# A nanobody against a bacterial MmcQ/YjbR family protein

The nanobody covered a patch of strands and loops on its target, a bacterial DNA-binding protein of the MmcQ/YjbR family. The strands presented arginine and lysine side chains, while the surrounding loops offered a mixture of aromatic, polar and charged groups. Most contacts came from the binder's CDR3 loop, with a few from CDR1.

Target sequence: MDKQQLLDYCLMKPGSEQDYQSDWQADRVRVAEKMFALIGEAYGRPVISLKCGIELAEQLRDRHAEIIPGYYLNKAHWNSVYLDGALPDSQFYQLIDISYQLVVAGLSKKKRQELGI

Starting nanobody: QVQLVESGGGLVQAGGSLRLSCAASGRTDSINAMGWFRQAPGKEREFVAAIYWSSGTTYYADSVKGRFTISRDNAKNTVYLQMNSLKPEDTAVYYCAAETDDVADLSRAKFYDYWGQGTQVTVSS

Predicted starting complex, target first:
């Protein structure tokens, strides 16, 4: 999976903004200042870290060796996915969608209306 | 953008008490957790206490456990640090910090994006 393709897909999400977090050496994508994607490294390998429901996060880790508990992030709520593994591109996009929707669902109704989402 | 302003610092005798406040403004609905750090002259910034905004779950450095209490008032967007049984070694600039990204370790300064300017606490013997 290509890092720039993942970043481009994230940035197509409504209200998404990117910055670079130099202390973490990672590209961060947020909506309403809440992160839904972090693209960096874990254990010397490129990863994307994404928010996931606790039960689904555990199921994904059980099924896929390339999915590990969130690096730098709350390990109950976040998974890190190796870009260099065997996971299909379509699954990366699905996991990005899940993360974005979880973060947006946690925003206030007023905030969602301000962003048009 | 979250802005943080500390208050409540000052000079106090050993064994005394102080209460610090940190008022948050701006996009405060994005706050996940808030914390207190401190820095004495010539030393690195060290963790004091942190609180998750929603759950109210708290964490403390061992050096302050049992003496300091962190609390929050979500309606006022304010976090407090009640400091009791103060010692000269508690003398430092105290910084309020906030994070919005659901980080793994609230005790590490590098995971906080938003910082106040600091308030001086001086404990005389």
């Amino acid at each position: 999976m290509d890092k720039q393709q993942l970043l481009d897909y994230c940035l197509m999400k409504p209200g998404s903004e990117q910055d670079y977090q130099s202390d973490w050496q990672a590209d961060r994508v947020r909506v309403a200042e809440k992160m839904f994607a972090l693209i960096g490294e874990a254990y010397g390998r490129p990863v994307i870290s994404l928010k996931c429901g606790i039960e689904l996060a555990e199921q994904l880790r059980d099924r896929h060796a390339e999915i590990i508990p969130g690096y730098y992030l709350n390990k109950a709520h976040w998974n890190s996915v190796y870009l260099d593994g065997a996971l299909p591109d379509s699954q990366f996009y699905q996991l990005i969608d899940i993360s974005y929707q979880l973060v947006v669902a946690g925003l206030s109704k007023k905030k969602r209306q301000e962003l048009g989402i | 953008q979250v802005q943080l302003v500390e208050s409540g610092g000052g000079l106090v005798q050993a064994g005394g008490s102080l209460r610090l406040s940190c008022a948050a403004s701006g996009r405060t609905d994005s706050i996940n957790a808030m914390g207190w750090f401190r820095q004495a002259p010539g030393k690195e910034r060290e963790f004091v206490a942190a609180i998750y905004w929603s759950s109210g779950t708290t964490y403390y450095a061992d050096s302050v456990k049992g003496r300091f209490t962190i609390s929050r008032d979500n309606a006022k967007n304010t976090v407090y640090l009640q400091m009791n049984s103060l010692k000269p070694e508690d003398t430092a600039v105290y910084y309020c910090a906030a994070e919005t990204d659901d980080v793994a370790d609230l005790s590490r300064a590098k995971f906080y994006d938003y910082w106040g300017q600091g308030t001086q606490v001086t404990v005389s013997s």

All structures and changes in binding described here came from computation, not measurement. Residues are numbered sequentially along each chain, without an antibody numbering scheme. Each variant was built on and compared with the template, the best design up to that point, and its substitutions were kept only if predicted binding improved.

## CDR3 and its neighbour CDR1

The first variant combined Thr100Tyr and Ala104Met in CDR3. Thr100 had hydrogen-bonded to target Arg30 and the Glu33 backbone, while Ala104 had rested against target Tyr72 and Leu73, pairing backbones with Tyr72. This variant was predicted to be a worse binder than the template. It could not be placed reliably on the target, so the cause remained open.

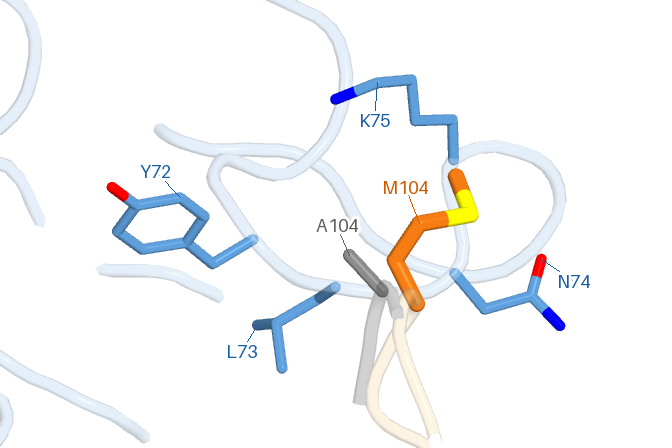
Ala104Met beside target Tyr72, Leu73 and Lys75, with the old side chain gray, the new one orange and target residues blue. Only one of the repeated predictions is pictured each time, with dashes for its possible hydrogen bonds; the text follows the consensus of the predictions, so the two can differ.

Asp102Glu and Tyr114Thr altered two hydrogen-bonding residues of CDR3. Asp102 had engaged target Asn74, His77 and Trp78, and Tyr114 had reached target Glu33. The prediction for the pair: a worse binder. No dependable complex emerged, and the effect of the longer acid could not be separated from the loss of the tyrosine.

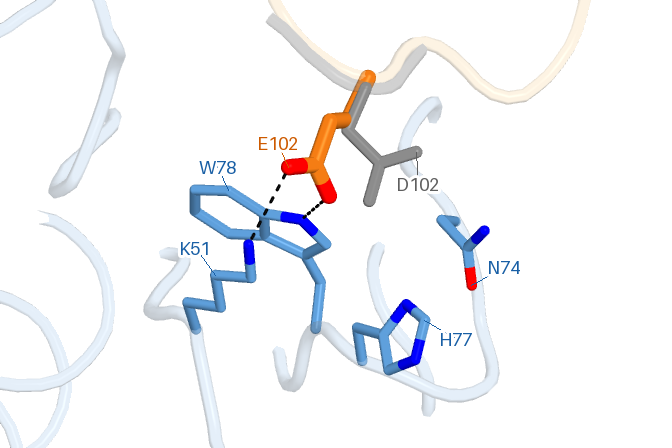
Asp102Glu with target Lys51, Asn74, His77 and Trp78.

Ser30Tyr changed a CDR1 residue whose backbone had bonded to target Lys34, and Phe111Ser changed a CDR3 residue lying against target Trp24 and Tyr72. Carrying both, the nanobody was expected to bind far worse than the template. Its placement was uncertain, leaving added bulk and lost aromatic packing as possibilities only.

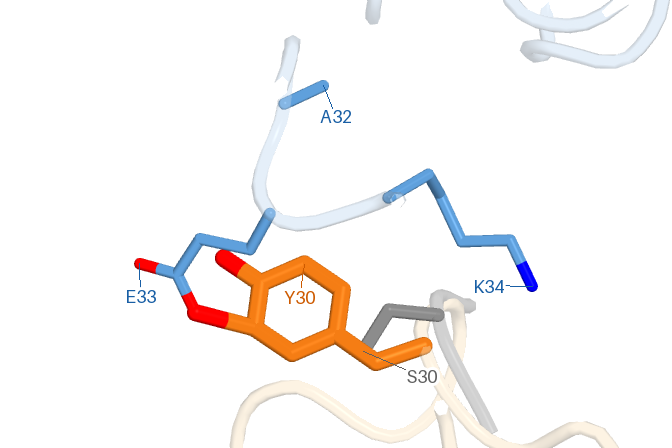
Ser30Tyr near target Ala32, Glu33 and Lys34.

## The target loop from Tyr72 to Lys75

Ser30Ala came with Ala104Asp. The serine had met target Lys34 through its backbone, and the alanine had touched target Tyr72 and Leu73. This variant was a better predicted binder and became the template. Both positions kept those contacts, and Asp104 added a salt bridge to target Lys75, although hydrogen bonds from Thr100 to target Glu33 and Asp102 to target His77 disappeared. The new charge pair was a plausible reason, but Ala30 may have contributed.

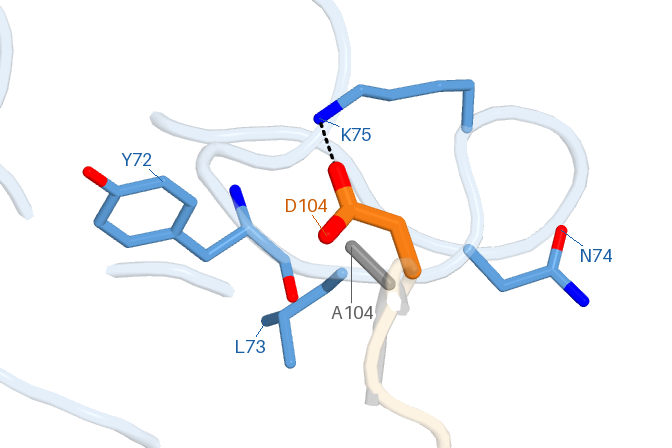
Ala104Asp beside target Tyr72, Leu73, Asn74 and Lys75.

Asp104Lys then reversed the charge of the residue paired with target Lys75. The computed result: a far worse binder. There was no trustworthy structure to inspect, but a lysine here would probably have turned attraction to Lys75 into repulsion.

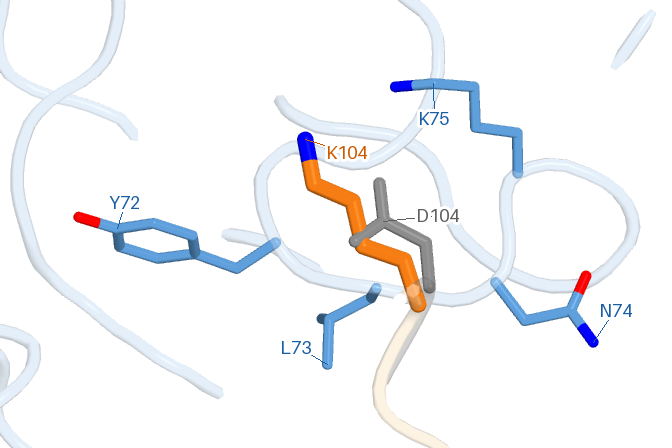
Asp104Lys at the target loop from Tyr72 to Lys75.

## Around target Glu33, Trp24 and Tyr72

Thr100Leu replaced a small polar side chain, still hydrogen-bonded to target Arg30, with a larger hydrophobic one. With this substitution, the nanobody was predicted to bind better, and Leu100 joined the template. The leucine gave up that bond and lay against target Glu33; even a charged residue has methylene groups that can support nonpolar packing. Elsewhere, Asp104 settled against target Lys75 and Lys110 bonded to target Tyr72, while contacts with target Trp78 and Gln21 were trimmed. The gain may therefore have reflected the fit of the whole loop.

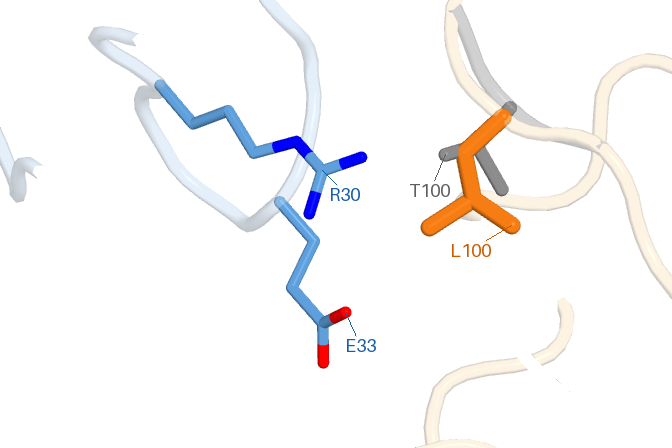
Thr100Leu with target Arg30 and Glu33.

Asn32Gly and Lys110Arg followed. Asn32 in CDR1 had no stable partner, whereas Lys110 in CDR3 had touched target Asp23 and Tyr72, hydrogen-bonding to Tyr72 and, through its backbone, to Trp24. The variant was modelled as a far worse binder than the template. Arg110 retained only the Asp23 contact, and Asp104 lost its packing against target Lys75. Arginine's broad tip may have fitted poorly despite its unchanged charge, or glycine may have loosened CDR1.

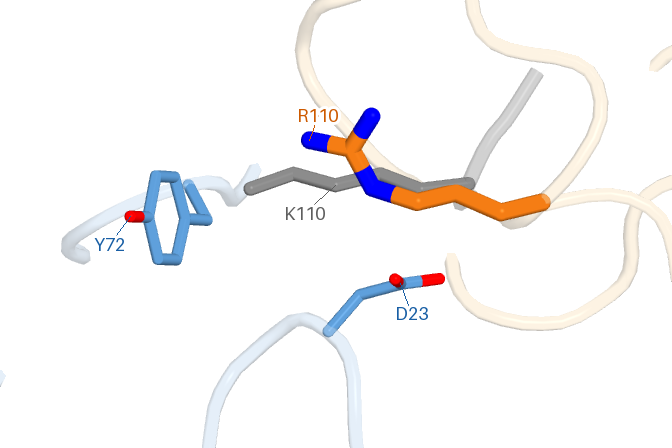
Lys110Arg with target Asp23 and Tyr72.

Asp104Asn put a neutral amide in place of the carboxylate that had bridged to target Lys75. The predicted outcome: a worse binder. Asn104 preserved the contacts with target Tyr72 and Leu73 but lost those with Lys75, and Lys110 lost its bond to Tyr72. Because asparagine and aspartate are close in size, this comparison suggested that the negative charge itself mattered.

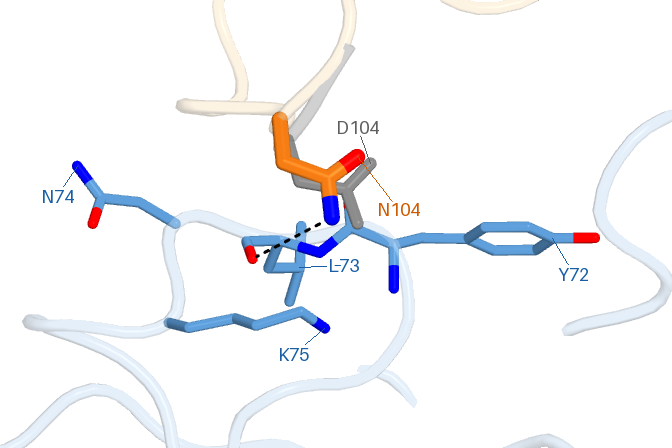
Asp104Asn beside target Tyr72, Leu73 and Lys75.

Ile31Tyr enlarged a CDR1 residue with no lasting target contact, and Val103Asn put a polar group where valine had leaned on target Trp24. Carrying these, the nanobody was expected to bind far worse than the template. The modelled complex was too uncertain to show which substitution was responsible.

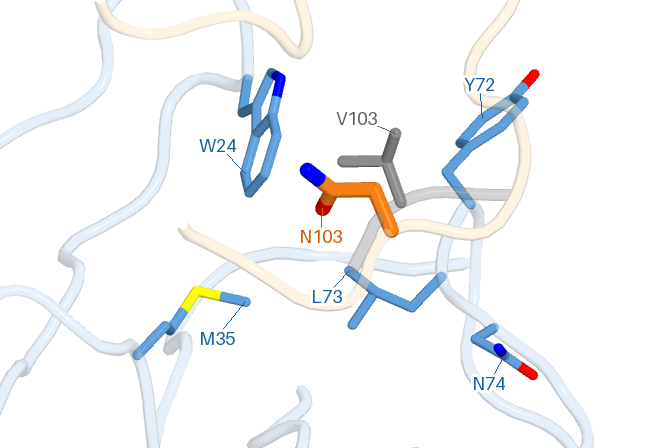
Val103Asn among target Trp24, Met35, Tyr72 and Leu73.

## The target's arginine pair and flanking loops

Asp101Phe and Asp102Ser replaced adjacent CDR3 acids. Asp101 had formed salt bridges with target Arg28 and Arg30 and touched Trp24 and Met35, while Asp102 had bonded to target Asn74 and Trp78. The variant was predicted to be a far worse binder. No reliable arrangement was found, though removing two negative charges beside a basic surface was a likely cost.

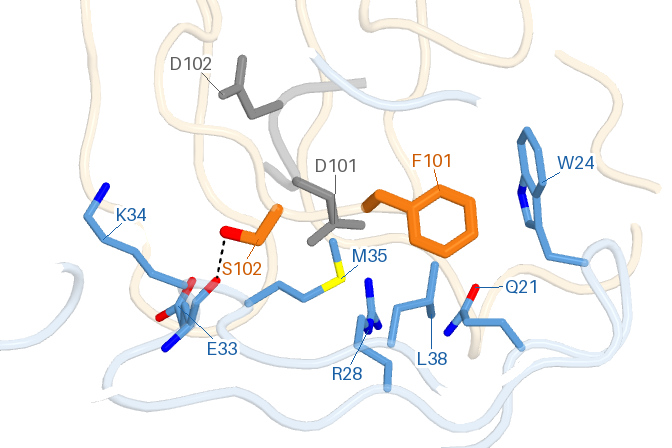
Asp101Phe and Asp102Ser with target residues including Trp24, Arg28 and Met35.

Asp104Trp and Tyr114Asp changed the binder's partners for target Lys75 and Glu33, respectively. The computed verdict: a far worse binder. Trp104 still met target Tyr72 and Leu73 but made no salt bridge, and Asp114 found no steady partner. Leu100 also left Glu33, and Lys110 lost its bond to Tyr72. Both the missing charge pair and an acid introduced near Glu33 could have hurt.

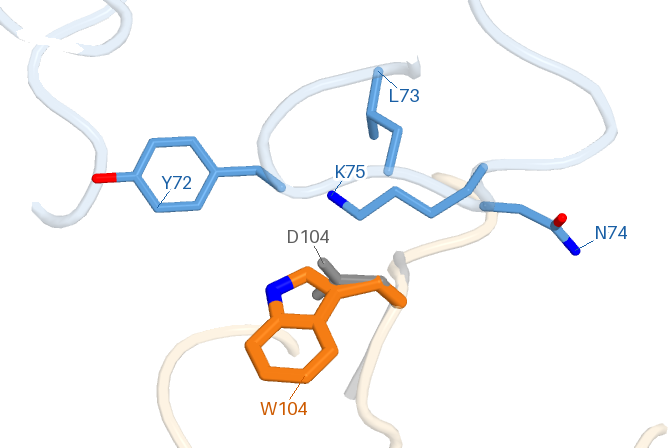
Asp104Trp beside target Tyr72, Leu73 and Lys75.

Asp113Ser changed the other CDR3 acid that had paired with target Arg28 and Arg30. With serine there, the nanobody was predicted to bind worse than the template. Ser113 only grazed target Gln21 and Arg28. Asp101 gained a bond to the target's Met35 backbone but lost its Arg30 bridge and Trp24 packing, and Leu100 slipped off target Glu33. Asp113 thus seemed to supply charge and also help position the rest of the loop.

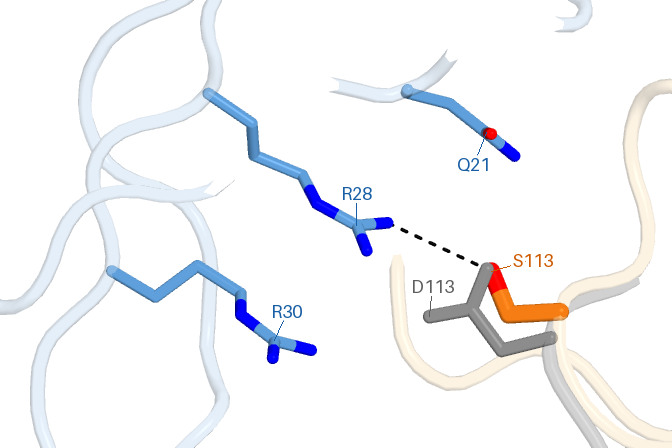
Asp113Ser with target Gln21, Arg28 and Arg30.

## CDR1 and the target's aromatic side chains

Arg27Trp was paired with Asp102Val. In CDR1, Arg27 had bonded to the backbone of target Ala32 and lain against the like-charged target Lys111; Asp102 had bonded to target Asn74 and Trp78. The variant was a far worse binder in the prediction. Without a credible structure, it was unclear whether removing the close positive charges had offered any benefit.

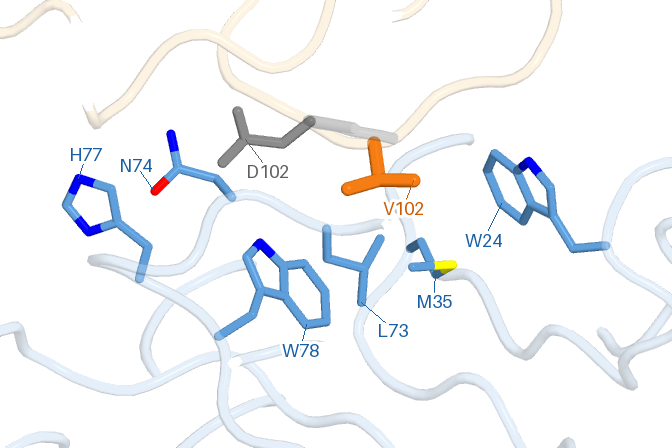
Asp102Val with target residues including Asn74, His77 and Trp78.

Ile31Met exchanged one hydrophobic side chain for another at a position without a regular target partner. The prediction: essentially no change in binding, so the template kept Ile31. Met31 likewise made no stable contact, which probably explained the tolerance, although Leu100 lost its packing against target Glu33.

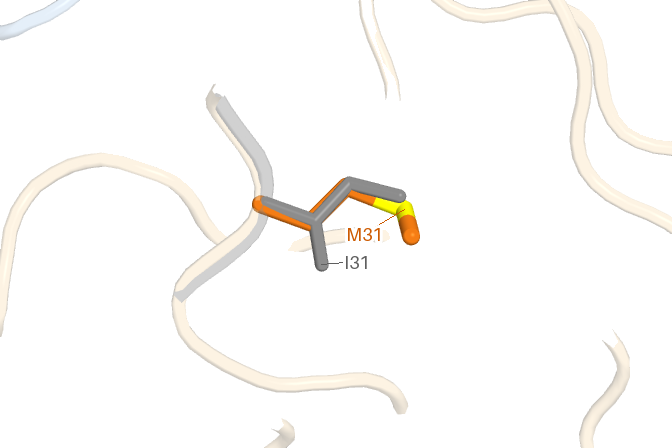
Ile31Met, with no target residue close enough to be drawn.

Lys110Met and Phe111Val altered neighbours that together had covered target Asp23, Trp24 and Tyr72. Carrying both, the nanobody was expected to bind much like the template, and neither was kept. Met110 touched Asp23 and bonded through its backbone to target Gln21, while Val111 stayed on Trp24. Both lost Tyr72, and Asp104 lost its packing against target Lys75. Those contacts were apparently dispensable or compensated for in this pairing.

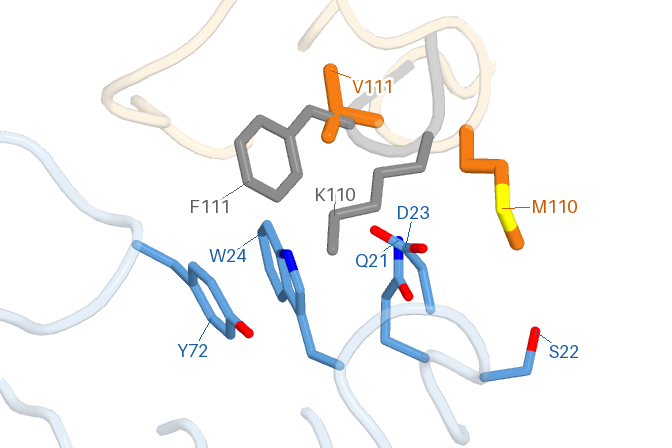
Lys110Met and Phe111Val with target Gln21, Asp23, Trp24 and Tyr72.

## The surface around target Asn74

Asn32Asp accompanied a second appearance of Asp102Glu. Asn32 had made no consistent contact, and Asp102 had bonded to target Asn74 and Trp78. This variant was predicted to be a better binder, and both substitutions entered the template. Glu102 kept the backbone pairing with Asn74, both bonded to and packed against Trp78, and reached target Lys51 in a salt bridge. Asp32 remained without a partner. Elsewhere, Arg108 took over from Lys110 in bonding to target Tyr72, Lys110 gained packing against target Trp24 as Val103 lost it, and Asp104 lost packing against target Lys75.

Glutamate's extra methylene plausibly supplied the reach to Lys51. However, Asp102Glu had fared worse alongside Tyr114Thr on the starting design and was never tested alone, so its companion substitution or the template evidently mattered.

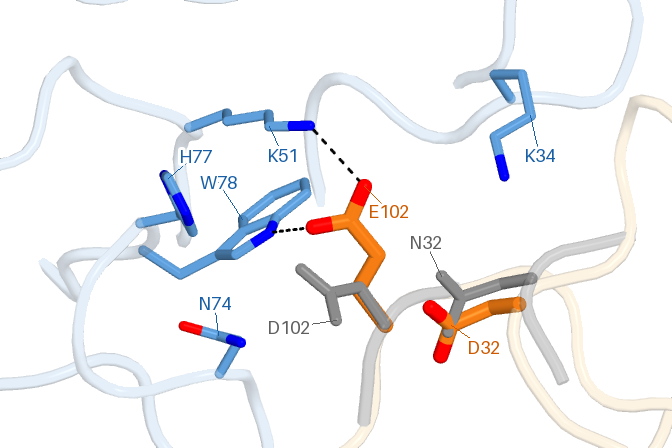
Asp102Glu and Asn32Asp with target Lys34, Lys51, Asn74 and Trp78.

Leu100Val shortened the side chain resting on target Glu33, and Asp104Phe replaced the acid paired with target Lys75. The modelled outcome: a far worse binder. Val100 kept only a backbone bond to target Lys34, while Phe104 lay along target Tyr72, Leu73 and Lys75 without a salt bridge. The binder's Arg108 and Tyr114 also lost their hydrogen bonds. Aromatic packing seemed a poor substitute for charge, though the smaller valine may have shared the blame.

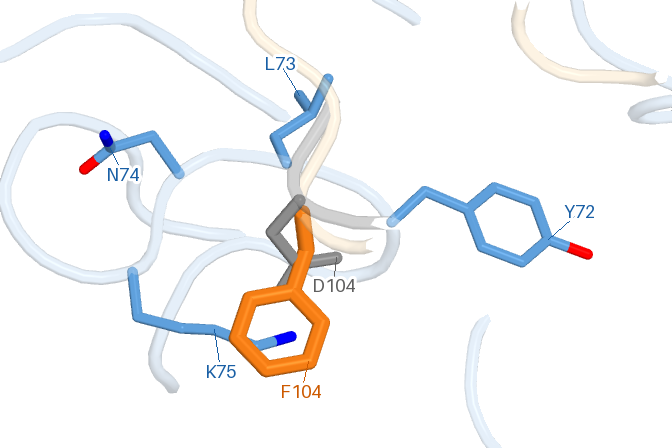
Asp104Phe beside target Tyr72, Leu73 and Lys75.

Val103Asn was combined with Asp104Tyr. By now Val103 only brushed target Tyr72, Leu73 and Asn74, whereas Asp104 still bridged to target Lys75. With these substitutions, the nanobody was predicted to bind far worse than the template. Its contacts could not be established, but the result agreed with the other variants that had given up Asp104.

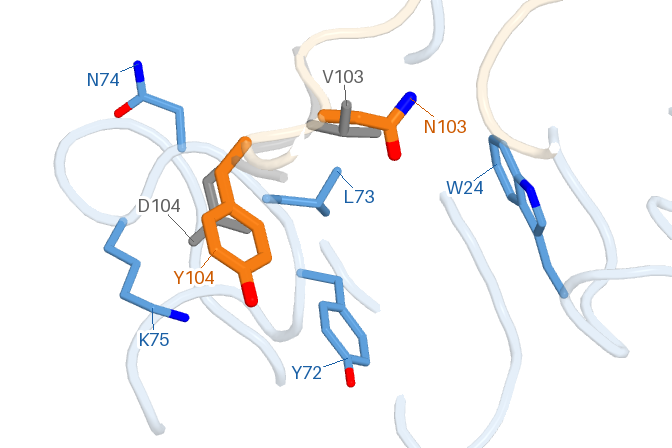
Asp104Tyr and Val103Asn with target Trp24, Tyr72 and Lys75.

## The whole interface

The best design overall carried Ser30Ala, Asn32Asp, Thr100Leu, Asp102Glu and Ala104Asp. It was predicted to bind far better than the starting nanobody, and its interface was modelled with confidence.

Final nanobody: QVQLVESGGGLVQAGGSLRLSCAASGRTDAIDAMGWFRQAPGKEREFVAAIYWSSGTTYYADSVKGRFTISRDNAKNTVYLQMNSLKPEDTAVYYCAAELDEVDDLSRAKFYDYWGQGTQVTVSS

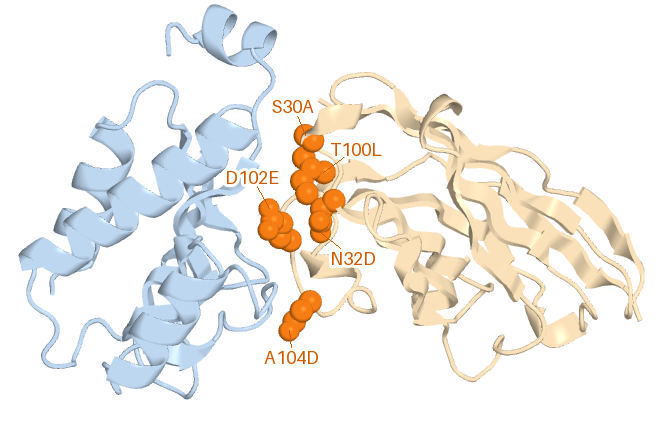
The whole final complex, with the target pale blue, the binder pale orange and side chains that differ from the start as orange spheres.

The predictions favored an acidic CDR3 matched to the target's basic residues: Asp101 and Asp113 facing target Arg28 and Arg30, Glu102 reaching target Lys51, and Asp104 paired with target Lys75. The evidence was clearest at positions 104 and 113, where single substitutions isolated the effect. Backbone hydrogen bonds from positions 102 and 104 aligned the loop with target Asn74 and Tyr72.

Around those charges, the predictions favored leucine over threonine at position 100, against target Glu33. The best design also kept Tyr114 bonded to Glu33, and Lys110 and Phe111 against target Trp24, where methionine and valine together were tolerated. The separate contributions of the binder's Ala30 and Asp32 remained unresolved.

The clearest things to avoid were a positive charge at position 104 and loss of the acid at 104 or 113. Aromatic residues at 101 or 104, neutral residues at 102, asparagine at 103 and replacements for Tyr114 also accompanied weaker predicted binding, though always alongside another substitution.